The target is a bacterial VOC domain-containing protein.

Target sequence: MREDGKIDYIEWPGGDLPATKAFYSAAFGWTFADYGPDYVAFEGQGTDGGFAKPQEGSSDRPLVILYAHDLEAMLDKVTAAGGVITAPIFSFPGGRRFHFTDPSGNELGVWSATGVE

Starting binder sequence: SKEKKEAERILDLLWKLSDKLNEIEKKYKDNKDIMELLRKVRKILAKGGHVQDNLAFQKKTLKFVREVVKIFEEEKPDLYEKVKEKLKEFMKDQ

A model of the two together, with the target as the first chain:
């Protein structure tokens, strides 16, 4: 079971996905799942994650995604601690998420599998 | 456009599969081993449901989750191993 406040997923910008896969496979032994021509995923490399080809308006920085069972309570904790909410809670098939910036200006996400619908 | 209508149809189907997965998770909530597999399935669904504007990714996600739901609906004695194999196949991506 996922633990509250832990890193659960990292989404990286990826320019040349074949080259990126080849690099991480050769250097670190990573394996990947392809999700069409614009996304590759990895699992179990300390965390799960993926590389997504940049699109218009995409960030050029990694997005670290944390987990929370109670997304509303975690949003309150983040705000009380000095984080700034950049995307309020939104739903998608499979989960819910919000984004925030920490005091250093890094953008992160928090997702939950609960409260879908 | 055809692509826009197809993306909307797939998103609607992903939402319907999310509902079915909710019911399966409720049914198996006390089975630790099955819930571990369902946690991985839910994460795959969440990635496909959130990775916007990638129709190929959404189609691959839809196919996978639909197959897993079918395994659970059939309730065969080997469903754990079948779902485990589907997860392995999905990560290899042929």
């Amino acid at each position: 079971m996922r633990e509250d406040g832990k890193i659960d997923y990292i989404e990286w910008p990826g320019g040349d996905l074949p080259a990126t896969k080849a690099f991480y496979s050769a250097a670190f032994g990573w394996t990947f799942a392809d999700y069409g021509p614009d996304y590759v995923a990895f699992e179990g490399q300390g965390t799960d994650g993926g590389f997504a080809k940049p699109q218009e308006g995409s960030s050029d920085r990694p997005l670290v995604i944390l987990y929370a069972h109670d997304l509303e309570a975690m949003l309150d904790k983040v705000t009380a601690a000095g984080g700034v909410i950049t995307a309020p809670i939104f739903s998608f098939p499979g989960g819910r998420r919000f984004h925030f910036t920490d005091p250093s200006g890094n953008e992160l996400g928090v997702w939950s599998a609960t409260g879908v619908e | 456009s055809k692509e826009k209508k197809e993306a909307e149809r797939i998103l609607d189907l992903l939402w319907k599969l999310s509902d079915k997965l909710n019911e399966i998770e409720k049914k198996y909530k006390d089975n630790k081993d099955i819930m571990e597999l369902l946690r991985k399935v839910r994460k795959i669904l969440a990635k496909g449901g959130h990775v916007q504007d990638n129709l190929a990714f959404q189609k691959k996600t839809l196919k996978f989750v639909r197959e897993v739901v079918k395994i659970f609906e059939e309730e065969k004695p080997d469903l754990y191993e079948k779902v485990k194999e589907k997860l392995k196949e999905f990560m290899k991506d042929q």

All structures and effects on binding described here come from computational prediction, not from laboratory measurement.

## Variant 1

What is your best estimate: do the binder edits R39→H, A46→I and H50→L strengthen, weaken or preserve binding?

Prediction: They weaken it greatly, by this estimate, and the model cannot place the binder reliably. In the starting design, R39 lies against target M1 and R2, A46 against F92, G94 and W111, and H50 against F92 and R97. Isoleucine may crowd alanine's niche, but no edit is tested alone.

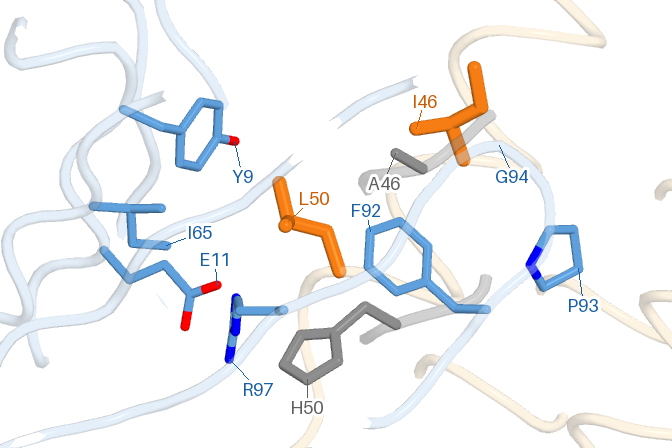
Binder edits H50→L and A46→I near target F92, G94 and R97, with old side chains gray, new ones orange and target residues blue. Here and below, any dashes link polar atoms that lie close in one sampled model; some don't hold up in repeat predictions, and the text doesn't count them.

## Variant 2

Relative to the running best, is the variant with R39→A, K43→E and L45→I a tighter or a looser binder?

Prediction: Far looser, with no dependable modelled complex. Binder K43 forms salt bridges with target D8 and D48, so a glutamate there plausibly turns attraction into repulsion. Branching at binder position 45 may also disturb the fit against target P93 and G94.

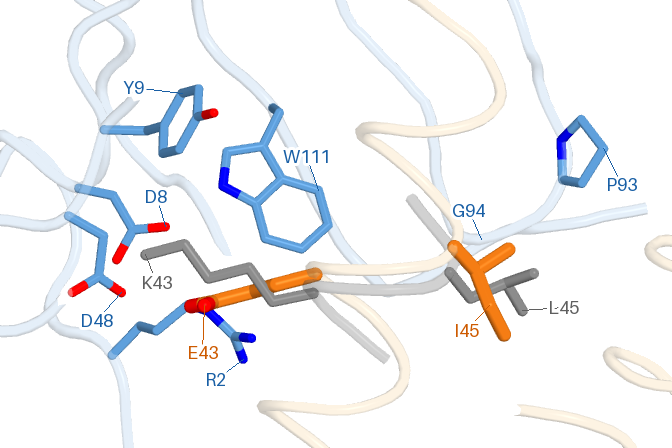
K43→E and L45→I overlaid on the earlier pose, near target D8, D48, P93 and G94.

## Variant 3

In brief, what is the expected effect of R39→A alone?

Prediction: It is expected to have essentially no effect. Alanine gives up most contact with target M1 and R2, but also removes a positive charge near R2, and the two may cancel. This points to K43→E or L45→I as the trouble in variant 2.

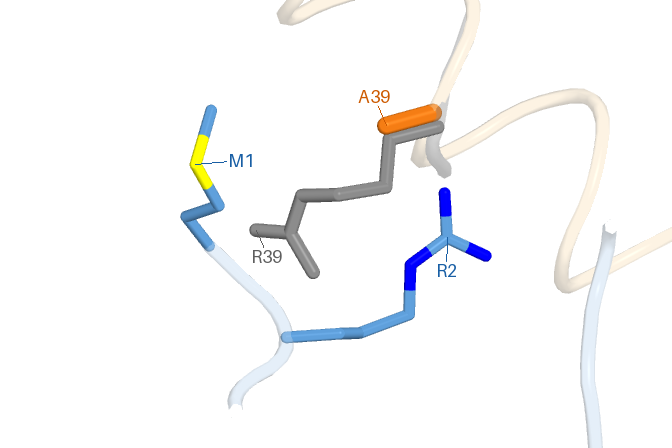
R39→A beside target M1 and R2.

## Variant 4

Would you rate A56→E as positive, negative or null for affinity?

Prediction: Null, most likely. In binder helix 3, A56 only grazes target G36 and P37, while glutamate rests against G36 without finding a charged partner. Binder K60 gains contact with target Y35, and K43 loses some with target D48. The starting design remains the running best.

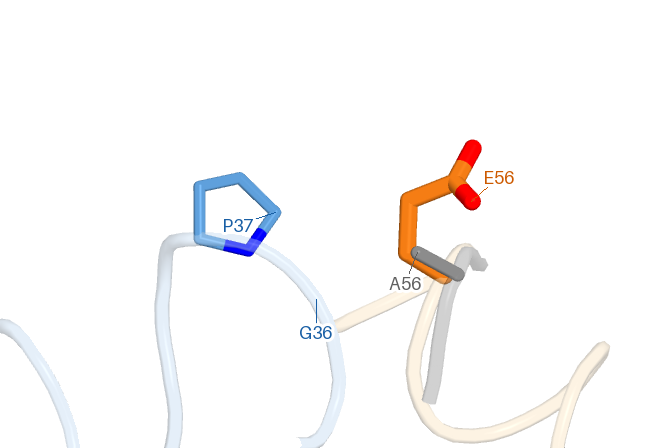
A56→E beside target G36 and P37.

## Variant 5

By your estimate, does T61→A strengthen, weaken or preserve binding?

Prediction: It weakens binding, by this estimate, and the binder's placement becomes uncertain. T61, in helix 3, only brushes target Y35, so its contacts do not explain the loss.

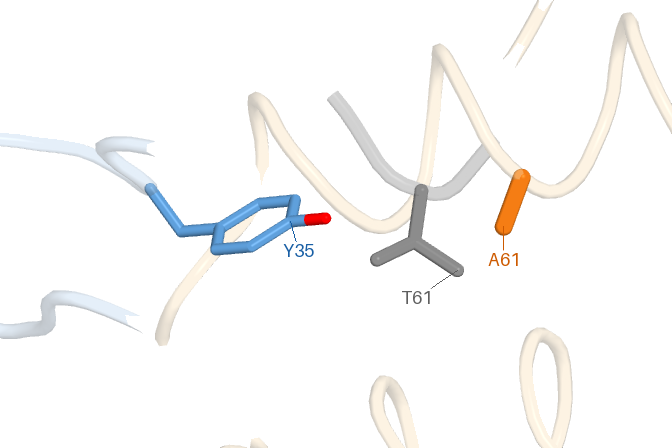
T61→A beside target Y35.

## Variant 6

Do S18→N, D19→R and K60→L make a tighter or a looser binder than the running best?

Prediction: Tighter, and this becomes the running best. In helix 1, S18 only skims the target, whereas N18 meets P93 and V116 and hydrogen-bonds to the G94 backbone. Binder R19, like D19, hardly reaches target E117, though its charge is now complementary. Binder position 60 trades a hydrogen bond to the target's D34 backbone for nonpolar contact with Y35. Any of these could contribute.

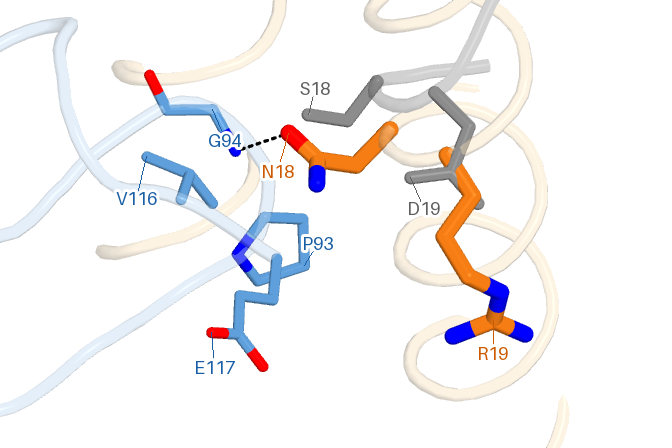
S18→N and D19→R near target P93, G94, V116 and E117.

## Variant 7

What effect on binding is expected from V51→F, A56→E, L60→A and F64→H?

Prediction: They are expected to enhance it, and all four are carried forward. Binder V51, in a loop, has no lasting target contact, but F51 reaches D38, Y39, A52 and Q55. In helix 3, H64 hydrogen-bonds to the target's D34 backbone and meets Y35, neither of which F64 does. Binder A60 keeps the Y35 contact, and E56 leans on target P37.

The newly engaged surface probably outweighs the contacts that binder N18 and N22 lose with target G94 and V116. Only A56→E has been tried alone, with no predicted gain.

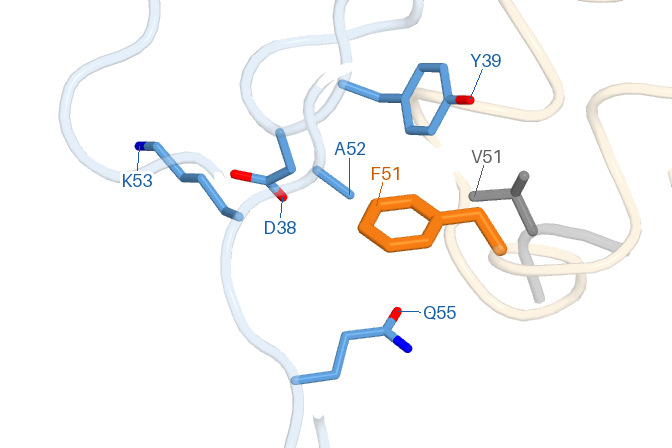
V51→F among target D38, Y39, A52 and Q55.

## Variant 8

Is the combination of I44→P, E56→R, F57→Y and T61→S positive, negative or null for affinity?

Prediction: Strongly negative, most likely, with no trustworthy pose. In the running best, binder I44, F57 and, faintly, T61 all meet target Y35, while E56 meets P37. Proline lacks the backbone NH that a helix needs, so distortion of helix 2 is one plausible cause.

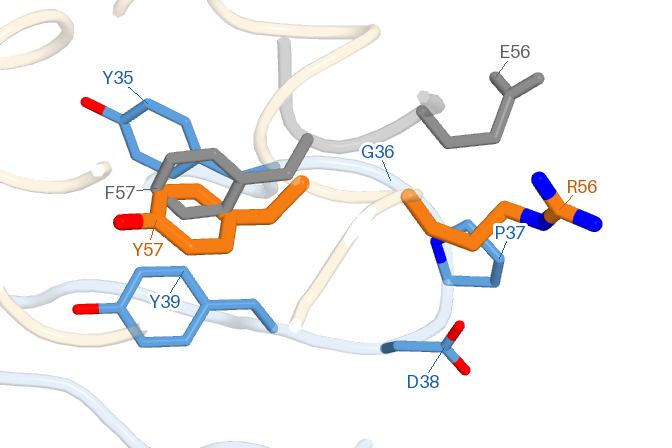
E56→R and F57→Y near target Y35, P37 and Y39.

## Variant 9

Would you estimate that L14→S strengthens, weakens or preserves binding?

Prediction: It weakens binding sharply, by this estimate, leaving the binding position unresolved. L14, in helix 1, sits against target P93. Small, polar serine probably cannot cover the proline ring as leucine does, and this time the edit stands alone.

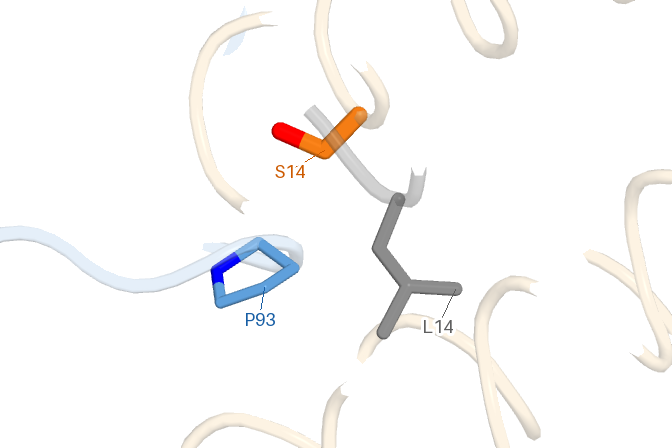
L14→S beside target P93.

## Variant 10

Compared with the running best, is the variant with K43→G, I44→L, Q52→H and F57→L tighter or looser?

Prediction: Much looser in the model. Glycine removes binder K43's salt bridges to target E43 and D48. Binder L44 retains little of I44's contact with target Y35, and H52 loses Q52's hold on the target's S91 backbone and F92. L57 still meets target Y35 and Y39, so the other edits look more suspect.

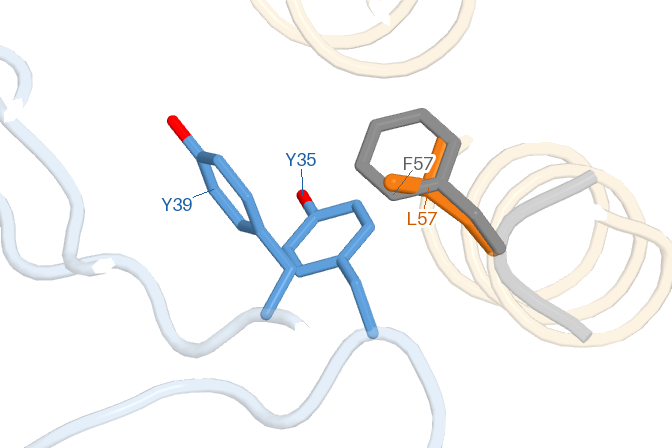
F57→L beside target Y35 and Y39.

## Variant 11

Briefly, how are L14→V, R19→Y and E56→F expected to affect binding?

Prediction: They are expected to diminish it greatly, and no convincing complex emerges. Valine is nonpolar but shorter than leucine and may fall short of target P93, which would fit the serine result. The aromatic replacements near target E117 and P37 could also contribute.

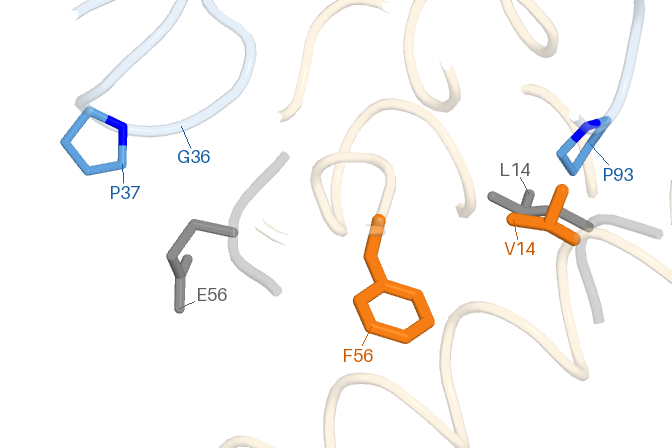
E56→F and L14→V overlaid on the earlier pose, near target G36, P37 and P93.

## Variant 12

How do K47→W, H50→K and H64→T rate for affinity: positive, negative or null?

Prediction: Very negative, most likely. In the binder's loop, W47 keeps contact with target Y35 and A41 and swaps Y9 for Y39, but forfeits the salt bridge to E43. Binder K50 forms a salt bridge with target E11 in place of histidine's hydrogen bonds to E11 and R97. Binder T64 loses both the D34 backbone bond and the Y35 contact. These losses apparently outweigh the new charge pair.

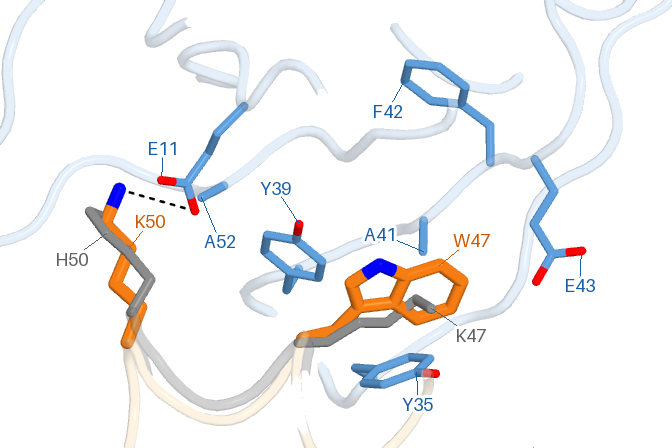
K47→W and H50→K near target E11, Y35, Y39, A41 and E43.

## Variant 13

What is your estimate for W15→L, G48→L, E56→N and F57→W: stronger, weaker or unchanged binding?

Prediction: Far weaker, by this estimate. Binder W15 spans target S91, F92, P93, V116 and E117, while leucine reaches only P93. Binder L48 adds contact with P93, N56 stays on P37, and W57 shifts from target Y35 toward D38. Reduced coverage at positions 15 and 57 may be the main cost.

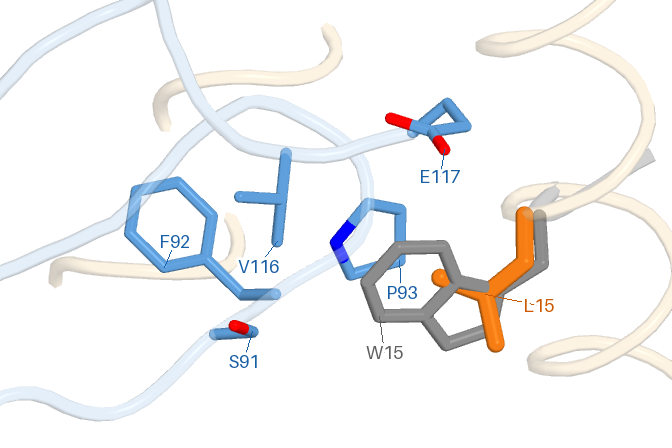
W15→L near target S91, F92, P93, V116 and E117.

## Variant 14

Relative to the running best, does W15→Y give a tighter or a looser binder?

Prediction: Tighter, making this the running best. Tyrosine keeps tryptophan's contacts with target S91, F92, P93 and V116 and adds hydrogen bonds to the S91 and F92 backbone. A broad ring tipped with a hydroxyl seems to suit this patch. Binder R19 and L45 also gain bonds to the backbone of target E117 and G94, respectively, although H50 lets go of target E11 and R97.

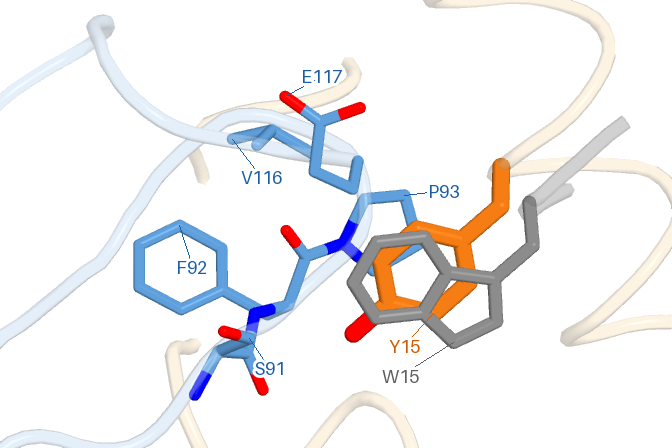
W15→Y near target S91, F92, P93, V116 and E117.

## Variant 15

In short, what should be expected from K43→R, A46→E and E56→H?

Prediction: They are expected to diminish binding substantially. Binder R43 keeps the salt bridge to target D48, but loses the one to E43 and sits near the like-charged R2. Binder E46 pairs with R2, yet puts a charge against target W111, which may be costly. H56 still meets target P37, while binder L45 and H64 lose their bonds to the target backbone.

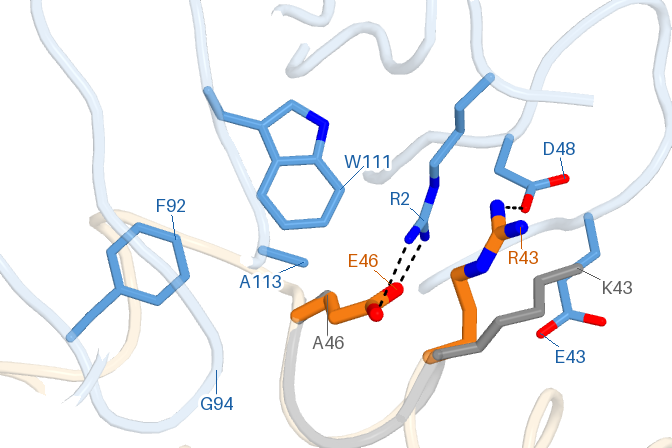
K43→R and A46→E near target R2, E43, D48 and W111.

## Variant 16

Rate N18→I, L45→W, F51→H and E56→N as positive, negative or null for affinity: which fits?

Prediction: Heavily negative, most likely. Binder H51 keeps target Y39 but loses A52 and Q55. W45 lies against target P93 and G94 without the earlier backbone hydrogen bond, and binder Y15 loses its bond to S91. I18 and N56 keep their partners, so the smaller ring at 51 and extra bulk at 45 are likelier causes.

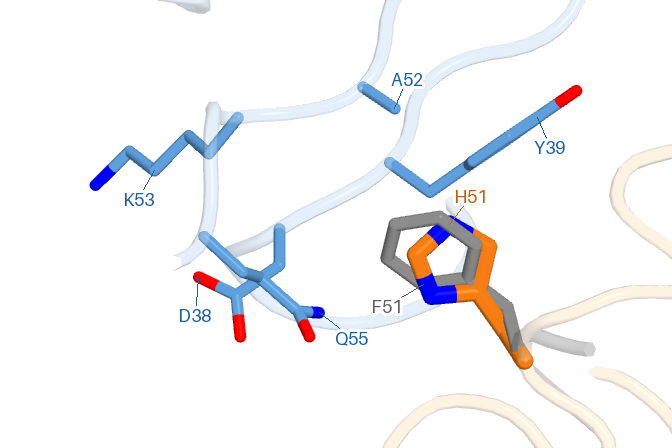
F51→H near target Y39, A52 and Q55.

## Variant 17

By your best estimate, do Y15→K, I44→A, E56→H and F57→Y strengthen, weaken or preserve binding?

Prediction: They weaken it severely, by this estimate, and the model finds no settled arrangement. Lysine removes the binder's ring from target S91, F92 and P93, while the edits at 44 and 57 alter two neighbors of target Y35. Disturbing both patches at once may be too much.

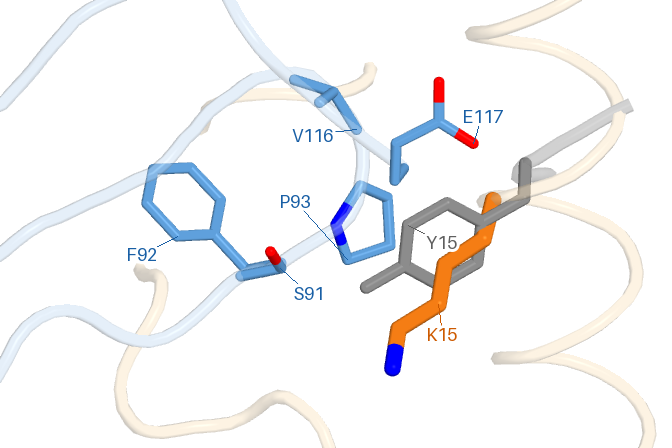
Y15→K near target S91, F92, P93 and V116.

## Variant 18

Is the variant with N18→T, G48→A and E56→Y tighter or looser than the running best?

Prediction: Far looser, with no reliable placement on the target. Binder N18 meets target P93, E56 meets P37, and G48 lies just within reach of E11 and Y39. The loop may need glycine's flexibility, as G48→L also appears in a poorly rated variant, but the contacts do not settle the cause.

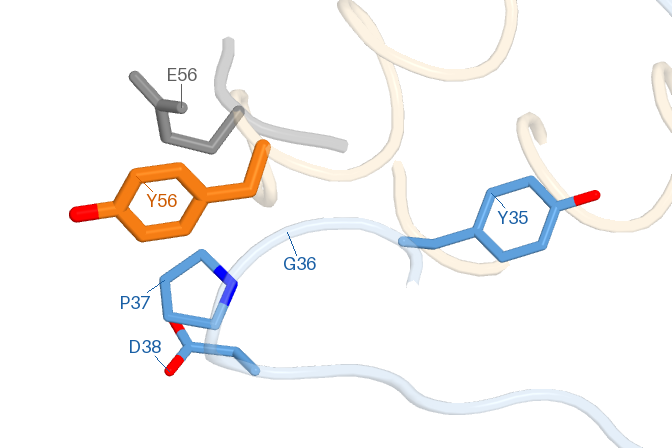
E56→Y overlaid on the earlier pose, near target Y35, G36, P37 and D38.

## What the predictions favor

The best design overall is variant 14, carrying W15→Y, S18→N, D19→R, V51→F, A56→E, K60→A and F64→H. It has a confidently modelled interface and is predicted to bind far better than the start.

Final binder sequence: SKEKKEAERILDLLYKLNRKLNEIEKKYKDNKDIMELLRKVRKILAKGGHFQDNLEFQKATLKHVREVVKIFEEEKPDLYEKVKEKLKEFMKDQ

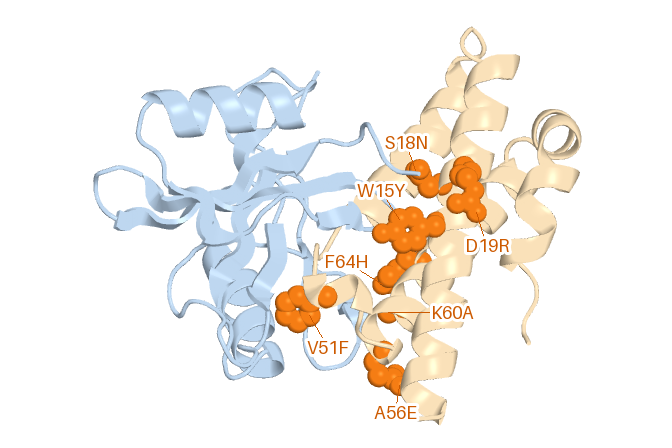
The final complex, with the target pale blue, the binder pale orange and side chains that differ from the start as orange spheres.

Around target S91, F92 and P93, the predictions favor leucine at binder position 14 and an aromatic ring at 15, with tyrosine preferred to tryptophan. Single edits support both choices. Binder L11, N18 and Q52 also touch P93, while L45 bonds to the G94 backbone.

Around target Y35 and Y39, they favor nonpolar contact from binder I44, F51 and F57, with H64 bonding to the D34 backbone. Target E43 and D48 appear to suit lysines at binder positions 43 and 47, and W111 a small residue at 46. These preferences are less certain because they come from combined edits.

Binder position 39 tolerates alanine, and 56 accepts alanine or glutamate. The predictions argue against shortening L14 or replacing T61 with alanine and, more tentatively, against removing the ring at 15 or 57, reversing the charge at 43, enlarging A46 or G48, and putting proline in helix 2.